# Designing a nanobody against a Veillonella beta-sandwich protein

The target is an LtfC/p132/Gp6 beta-sandwich domain-containing protein from Veillonella.

Target sequence: MKEYDFNLHIGQDYGLTYVIEGGGPYDGCTAIMKIRRKPDTVAILTVDGVIEGNRITFRINGNDTVNKVDAKDVHQYDAFIYNDEHSIKLGFGEVNIIQDIARH

Starting nanobody, numbered sequentially along the chain: QVQLQESGGGLVQPGGSLRLSCAASGDVSKIPFLGWYRQSPGKQRELVATITRGGKANHVYSVKGRFTISRENAKNAWYLQMNSLKPEDTGVYYCHAFLGREPDSWGQGTQVTVSS

Structure prediction before any mutation:
Amino acid sequence: MKEYDFNLHIGQDYGLTYVIEGGGPYDGCTAIMKIRRKPDTVAILTVDGVIEGNRITFRINGNDTVNKVDAKDVHQYDAFIYNDEHSIKLGFGEVNIIQDIARH
Amino acid sequence: QVQLQESGGGLVQPGGSLRLSCAASGDVSKIPFLGWYRQSPGKQRELVATITRGGKANHVYSVKGRFTISRENAKNAWYLQMNSLKPEDTGVYYCHAFLGREPDSWGQGTQVTVSS
């Protein structure tokens, strides 16, 4: 699993790709990323991942961020793949929310 | 929304053993995976072990061979057997249920202290 912080500009699309070394393919798993304002709170964004073999891609739709995230709050995420055979934490970290002035 | 309660923490000498238990308020048999996390002072909460609905366990490298996660669906419980304990294992241990798209459930934590 990987700790990775990223910037999320409100209204702008963002993508993350994970590659798992070994143990695959993982096409039978479910991939999910949850973004929340603090640990142990309800996710404000849930992103389904696309699995292609050992490659997992999450695409955050910028339209889904509008009116859901706030630059004044600390945001965190984690991402998993799972099924009856696997429970792999792909990554986690902080999400820095950036609101661009008068453009979105 | 499953409520979780840990038990079995305590003070133990290096080389000793403890068994942590997590009791859930509801049926755990369909929960995608269950886990244990720990938090040492001044550090982030870190994954220790997971067990899938199918019973497949995964342990982090630092505890592999010493700790064993297990799941007892009939009792709505899962466990962490901790053997060969080291001072580095000291921390607050949290049980965790990953509920897919529903919010995760966490216990309140149980203290494990490994000290002479």

All structures and binding effects here are computed, not measured.

## Step 1

Problem: The binder's Thr52, in CDR2, lies against target residues Asp84 to Ser87 and hydrogen-bonds to Asp84's backbone. In CDR3, Glu102's backbone bonds to target Lys34. Are Thr52Arg and Glu102Ile predicted to harm or help the complex?

Solution: They harm it greatly, leaving no reliable pose. Arginine may be too long for this spot, but either mutation could be responsible.

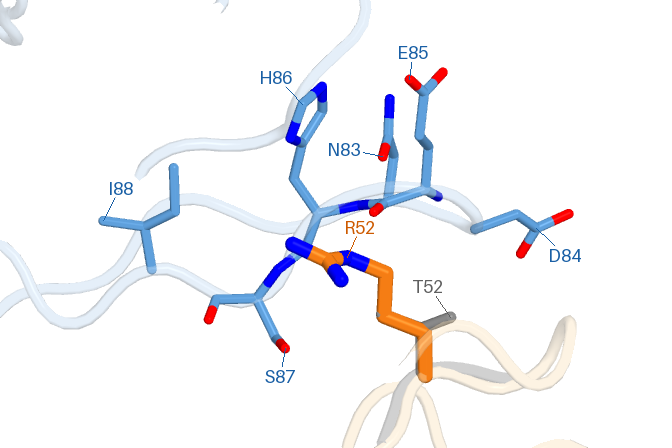
Thr52Arg overlaid on the earlier pose near target Asp84 to Ser87, with the old side chain gray, the new one orange and target residues blue. The close-ups each come from a single predicted structure, whose polar contacts are dashed; the text goes by what most predictions agree on, which may be fewer bonds.

## Step 2

Problem: CDR2's Asn58 grazes target Ser87, while CDR3's Phe98 contacts target Ile32, Lys34, Phe80 and Tyr82. After Asn58Thr and Phe98Gln, is predicted binding more or less avid?

Solution: Apparently neither. Gln98 keeps only Phe80, and Thr58 brushes target Met1. The binder shifts, losing two CDR2 hydrogen bonds but gaining CDR1 contacts with target Ser87, Ile88 and Lys89, which may compensate.

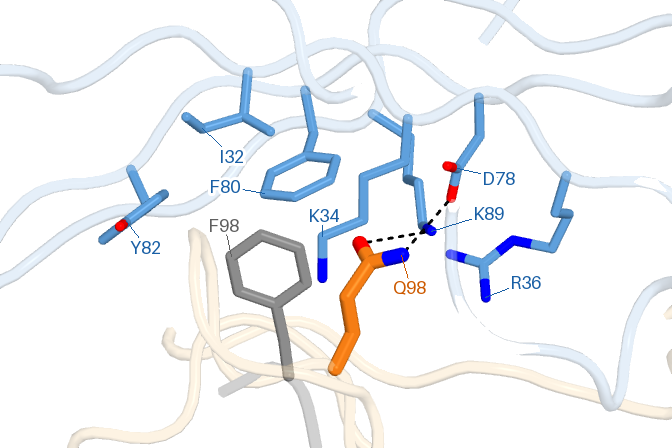
Phe98Gln near target Ile32, Lys34, Phe80 and Tyr82.

## Step 3

Problem: Should Phe98Ile, replacing the ring that touches those four target residues, go into affinity maturation?

Solution: It is optional, as predicted binding holds level, and we keep the starting design. Ile98 retains only target Phe80, and the binder shifts as before, suggesting that it can accommodate losing the ring.

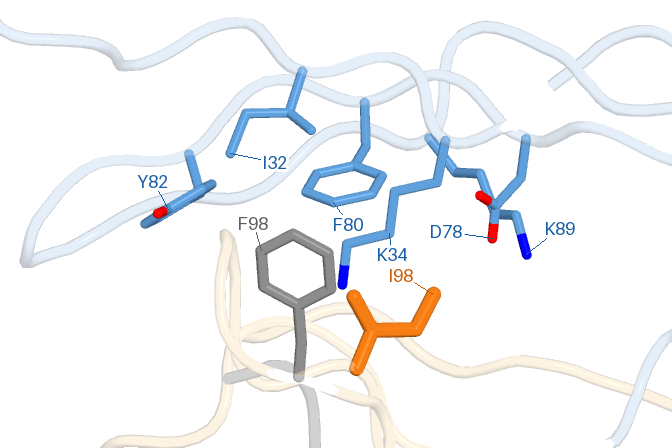
Phe98Ile near target Ile32, Phe80 and Tyr82.

## Step 4

Problem: Beside Phe98, the binder's Gly100 makes a backbone hydrogen bond to target Lys34. Would Phe98His with Gly100Ala strengthen the modelled grip?

Solution: No, it weakens sharply, and no dependable complex emerges. CDR3 may need glycine's backbone freedom, though histidine could also be at fault.

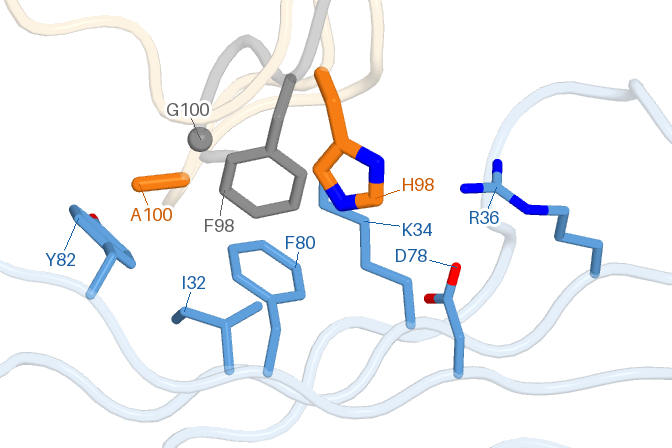
Phe98His and Gly100Ala near target Lys34, Phe80 and Tyr82.

## Step 5

Problem: Binder Thr52 fits against the target's Asp84 loop. Is Thr52Tyr a predicted upgrade?

Solution: No, a large downgrade. Tyr52 still touches target Asp84 to Ser87, but hydrogen-bonds to Ser87 instead of Asp84's backbone, and binder Thr50 loses its own Ser87 bond. Bulk may be the trouble, since steps 2 and 3 lose both bonds at little cost.

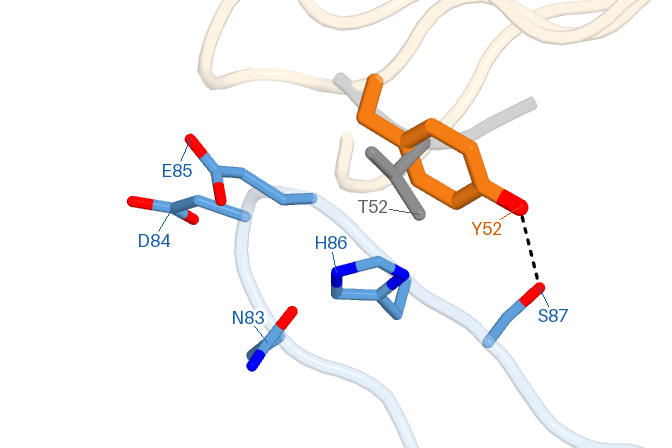
Thr52Tyr beside target Asp84 to Ser87.

## Step 6

Problem: CDR1's Pro32 rests on target Tyr82. With budget only for predicted gains in binding, does Pro32Thr qualify?

Solution: It qualifies and becomes the running best. Thr32 still rests on Tyr82, while binder Arg53 loses its salt bridge to target Asp84. The contacts do not explain the gain; perhaps CDR1 settles better without proline.

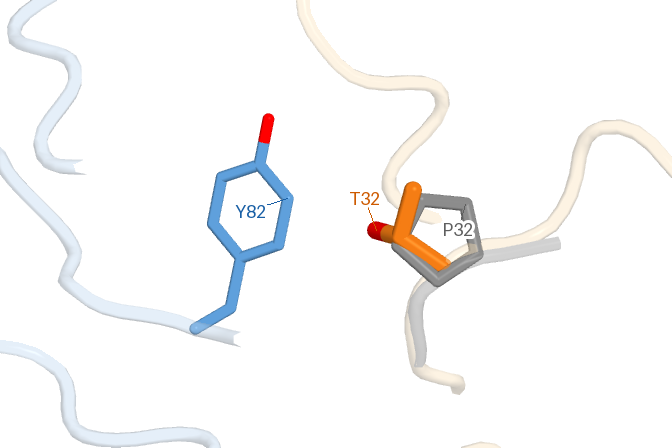
Pro32Thr beside target Tyr82.

## Step 7

Problem: CDR2's Gly54 shares a backbone hydrogen bond with target Asp84. Does the model find Gly54Pro harmful or helpful?

Solution: Helpful, so it joins Pro32Thr in the running best. Proline cannot donate that bond and instead leans on Asp84, while binder Thr52 loses contact with target Ser87. The ring may stiffen CDR2 in a useful shape.

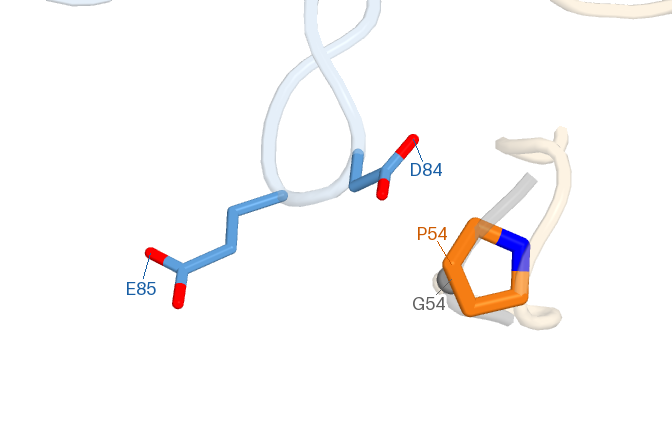
Gly54Pro near target Asp84 and Glu85.

## Step 8

Problem: Binder Thr52 touches target Asp84 to His86, and Phe98 covers the patch around target Phe80. Is modelled binding more or less avid after Thr52Met and Phe98Asp?

Solution: Far less avid, with no trustworthy pose. Methionine may crowd the loop, or aspartate may be costly to bury against aromatic rings.

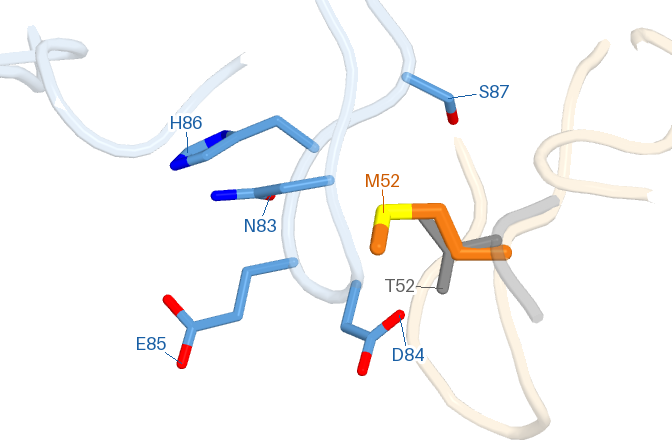
Thr52Met overlaid on the earlier pose near target Asp84 to Ser87.

## Step 9

Problem: Binder Thr52 and Pro54 both contact target Asp84. Should Thr52Glu with Pro54Gly enter affinity maturation?

Solution: No, predicted binding drops steeply. The binder moves, leaving Glu52 against target Ser87 and Gly54 just brushing target Glu85. Repulsion from this acidic loop is plausible, though the helpful proline is also gone.

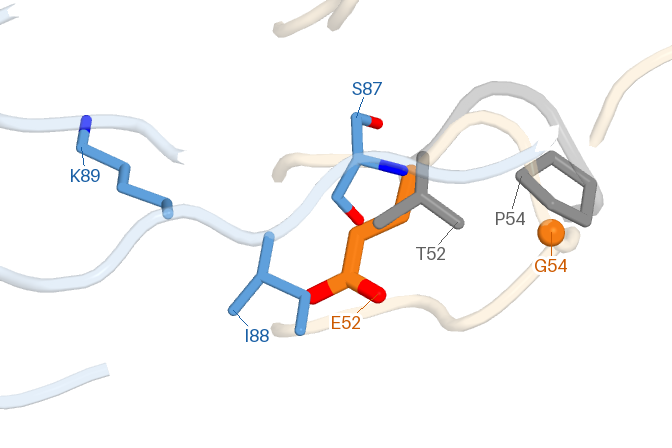
Thr52Glu and Pro54Gly near target Ser87, Ile88 and Lys89, with the old binder overlaid on the new pose.

## Step 10

Problem: CDR1's Phe33 sits against target Phe80, Tyr82 and Ser87, and Pro54 against target Asp84. Would Phe33Met and Pro54Ser tighten the predicted grip?

Solution: No, it loosens greatly, and the placement becomes uncertain. Both mutations exchange a ring for something more flexible, and either might matter.

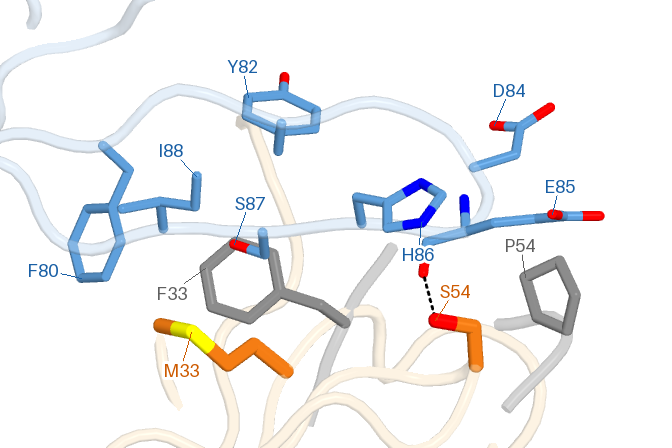
Phe33Met and Pro54Ser near target Phe80, Tyr82 and Asp84.

## Step 11

Problem: CDR3's Asp104 forms salt bridges with target Lys34 and Arg36, but lies near the like-charged target Asp78. Is Asp104Thr an upgrade in the model?

Solution: No, a major downgrade. Neutral Thr104 only skims Lys34. The salt bridges apparently outweigh any repulsion from Asp78.

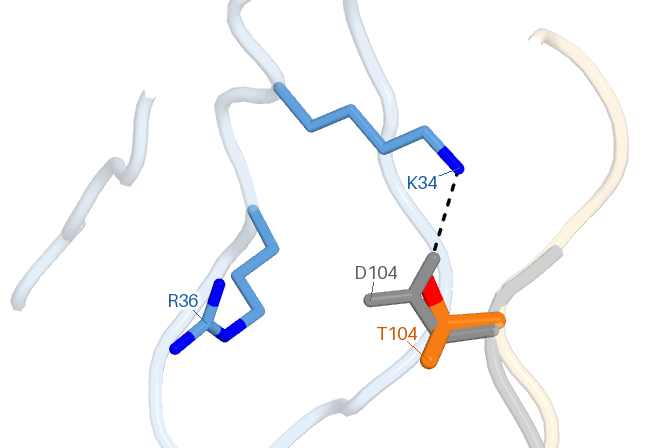
Asp104Thr near target Lys34 and Arg36.

## Step 12

Problem: Binder Phe33 and Phe98 both meet target Phe80 and Tyr82. If only predicted improvements earn funding, do Phe33Tyr and Phe98Trp qualify?

Solution: They do not; predicted binding plunges and no convincing pose remains. Two larger rings may overfill the shared patch.

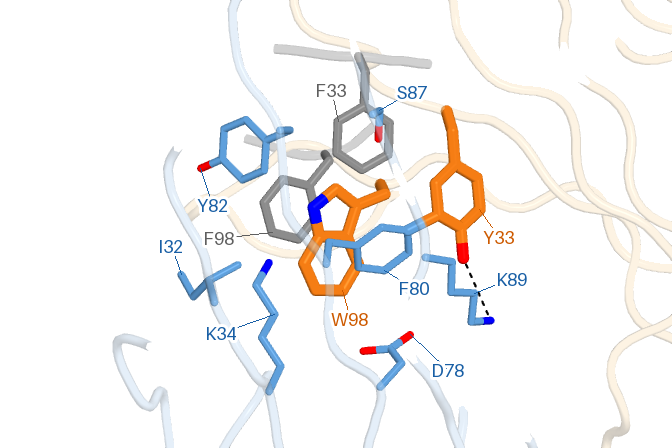
Phe33Tyr and Phe98Trp near target Ile32, Phe80 and Tyr82.

## Step 13

Problem: CDR3's Arg101 forms a salt bridge with target Asp48, and Phe98 lies on the Phe80 patch. Are Phe98Asp and Arg101Leu expected to harm or help?

Solution: They do serious harm, and the model cannot settle on a complex. Either adding charge to a largely nonpolar patch or removing the salt bridge could explain it.

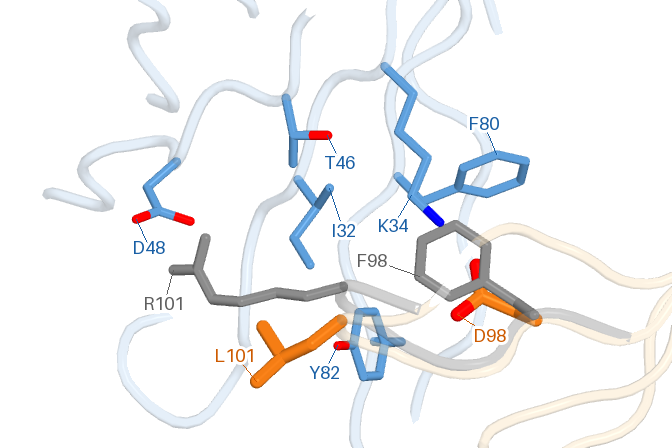
Phe98Asp and Arg101Leu overlaid on the earlier pose near target Asp48, Phe80 and Tyr82.

## Step 14

Problem: Binder Thr52 holds the target's Asp84 loop, and Phe98 the Phe80 patch. After Thr52Tyr and Phe98Glu, is binding predicted to be more or less avid?

Solution: Much less, without a reliable pose. Thr52Tyr is damaging alone in step 5, so we learn little about glutamate.

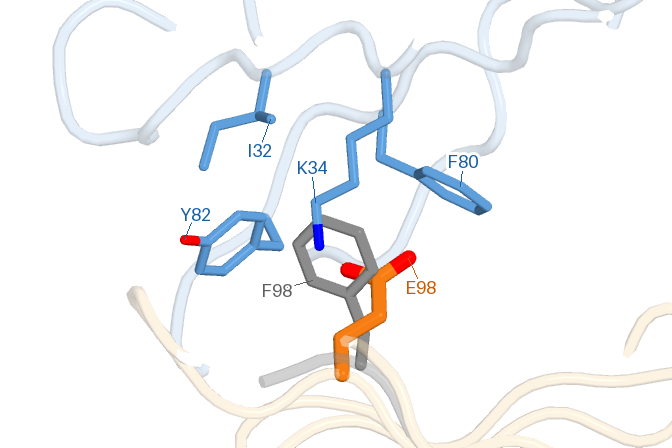
Phe98Glu overlaid on the earlier pose near target Ile32, Lys34, Phe80 and Tyr82.

## Step 15

Problem: Binder Phe33 contacts target Phe80, Tyr82 and Ser87, while CDR2's Ile51 only grazes Ser87. Do Phe33Tyr and Ile51Ala belong in affinity maturation?

Solution: No, predicted binding falls heavily, with no credible placement. The added hydroxyl may fit badly, or trimming Ile51 may unsettle CDR2.

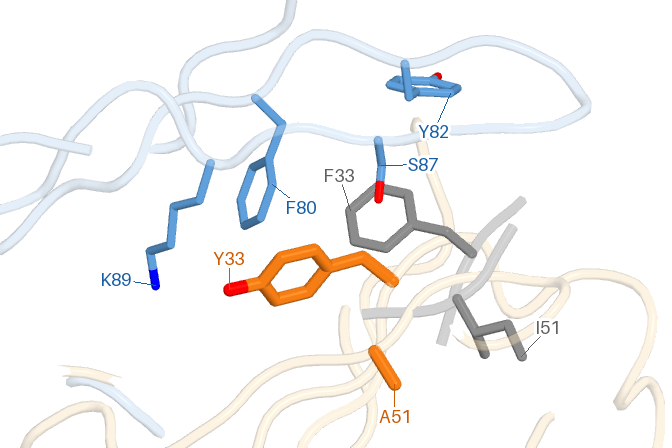
Phe33Tyr and Ile51Ala near target Phe80, Tyr82 and Ser87.

## Step 16

Problem: Binder Arg101 pairs with target Asp48. Would Arg101Glu strengthen the computed grip?

Solution: No, it weakens greatly. Glu101 puts a negative charge beside Asp48, presumably turning attraction into repulsion.

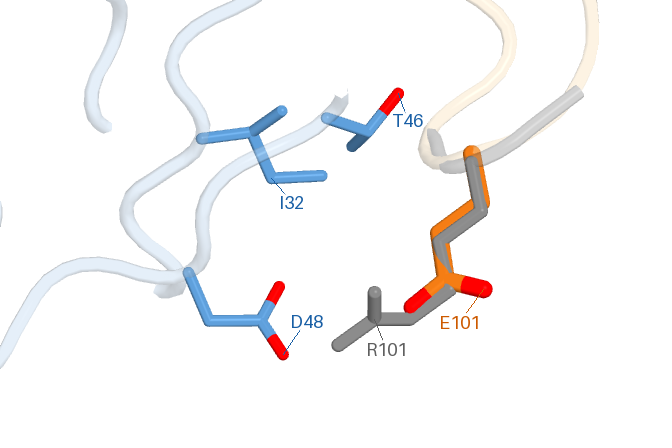
Arg101Glu near target Thr46 and Asp48.

## Step 17

Problem: Binder Thr32 rests on target Tyr82, and Asn58 hardly reaches target Ser87. Is Thr32Ala with Asn58Leu a predicted upgrade?

Solution: Yes, and both enter the running best. Ala32 keeps the Tyr82 contact, and Leu58 now meets target Ile88. That hydrophobic pairing is a plausible cause, but neither mutation is tested alone.

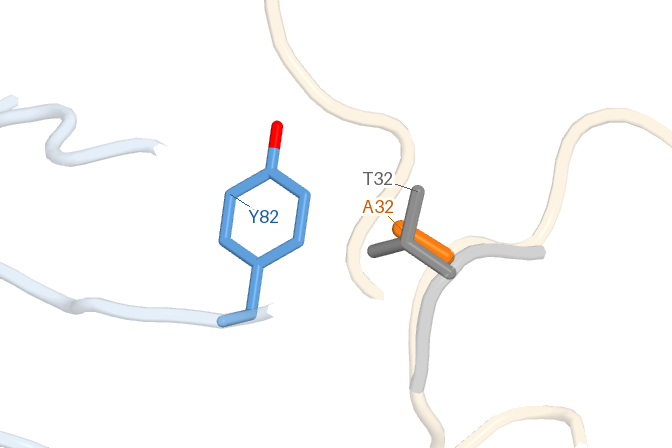
Thr32Ala beside target Tyr82.

## Step 18

Problem: Binder Phe98 touches target Ile32, Lys34, Phe80 and Tyr82. On a budget reserved for predicted gains, does Phe98Tyr qualify?

Solution: It does not; predicted binding is flat, so the running best stays. Tyr98 keeps every contact but Ile32. In the framework, Arg45 gains a salt bridge to target Asp40 while Tyr37 loses a hydrogen bond to target Lys89, perhaps an even trade.

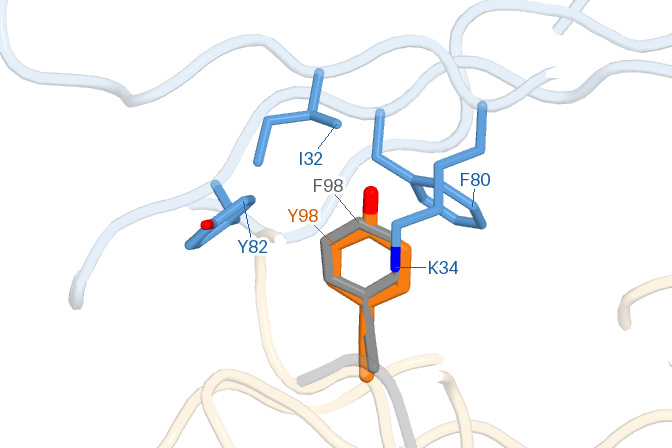
Phe98Tyr near target Ile32, Lys34, Phe80 and Tyr82.

## Step 19

Problem: Binder Phe33 lies on the target's aromatic patch, and Arg101 touches target Thr46 while pairing with Asp48. Are Phe33Asn and Arg101Leu predicted to harm or help?

Solution: They harm the complex severely, leaving its pose unresolved. Losing the ring, the salt bridge or both may be the cause.

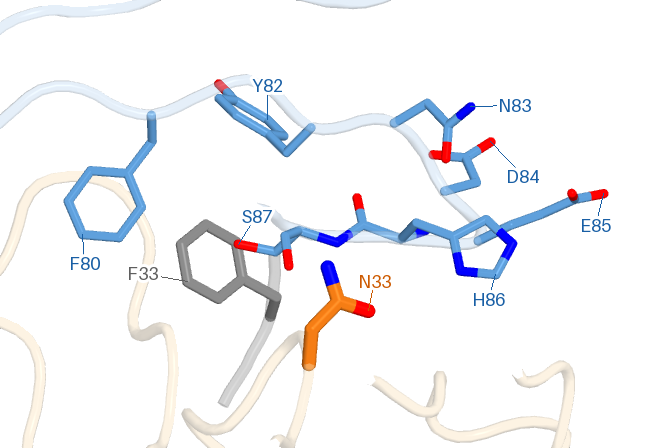
Phe33Asn near target Phe80, Tyr82 and Ser87.

## What this target wants

The best design comes from step 17 and is predicted to bind far better than the start, with a confidently modelled interface. Its net mutations are Pro32Ala, Gly54Pro and Asn58Leu.

Final sequence: QVQLQESGGGLVQPGGSLRLSCAASGDVSKIAFLGWYRQSPGKQRELVATITRPGKALHVYSVKGRFTISRENAKNAWYLQMNSLKPEDTGVYYCHAFLGREPDSWGQGTQVTVSS

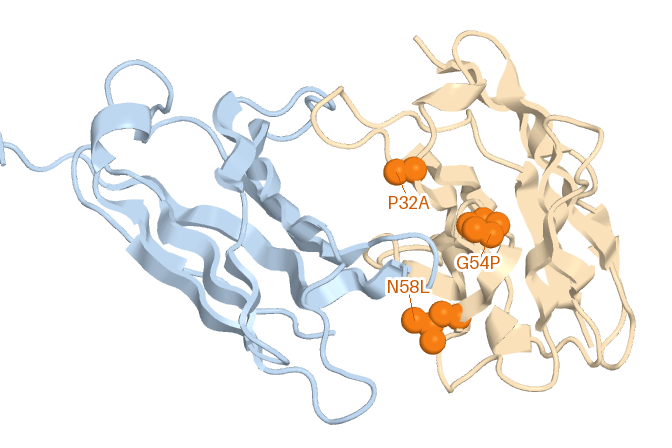
The final complex, with the target pale blue, the binder pale orange and the mutated side chains as orange spheres.

The predictions favor keeping the binder's CDR3 charges: positive Arg101 facing target Asp48, and negative Asp104 facing target Lys34. Reversing the first or neutralizing the second is costly.

Against target Phe80 and Tyr82, they favor Phe33, although it is only ever replaced alongside another mutation. Binder position 98 is more forgiving, accepting isoleucine, tyrosine and apparently glutamine. At 32, threonine improves on proline, and alanine also serves.

In CDR2, they favor compact Thr52 and rigid Pro54 against the target's Asp84 loop, and probably hydrophobic Leu58 against target Ile88. They argue against a larger residue at 52 and, less firmly because the evidence comes from paired mutations, against acids at 98 or replacing Gly100.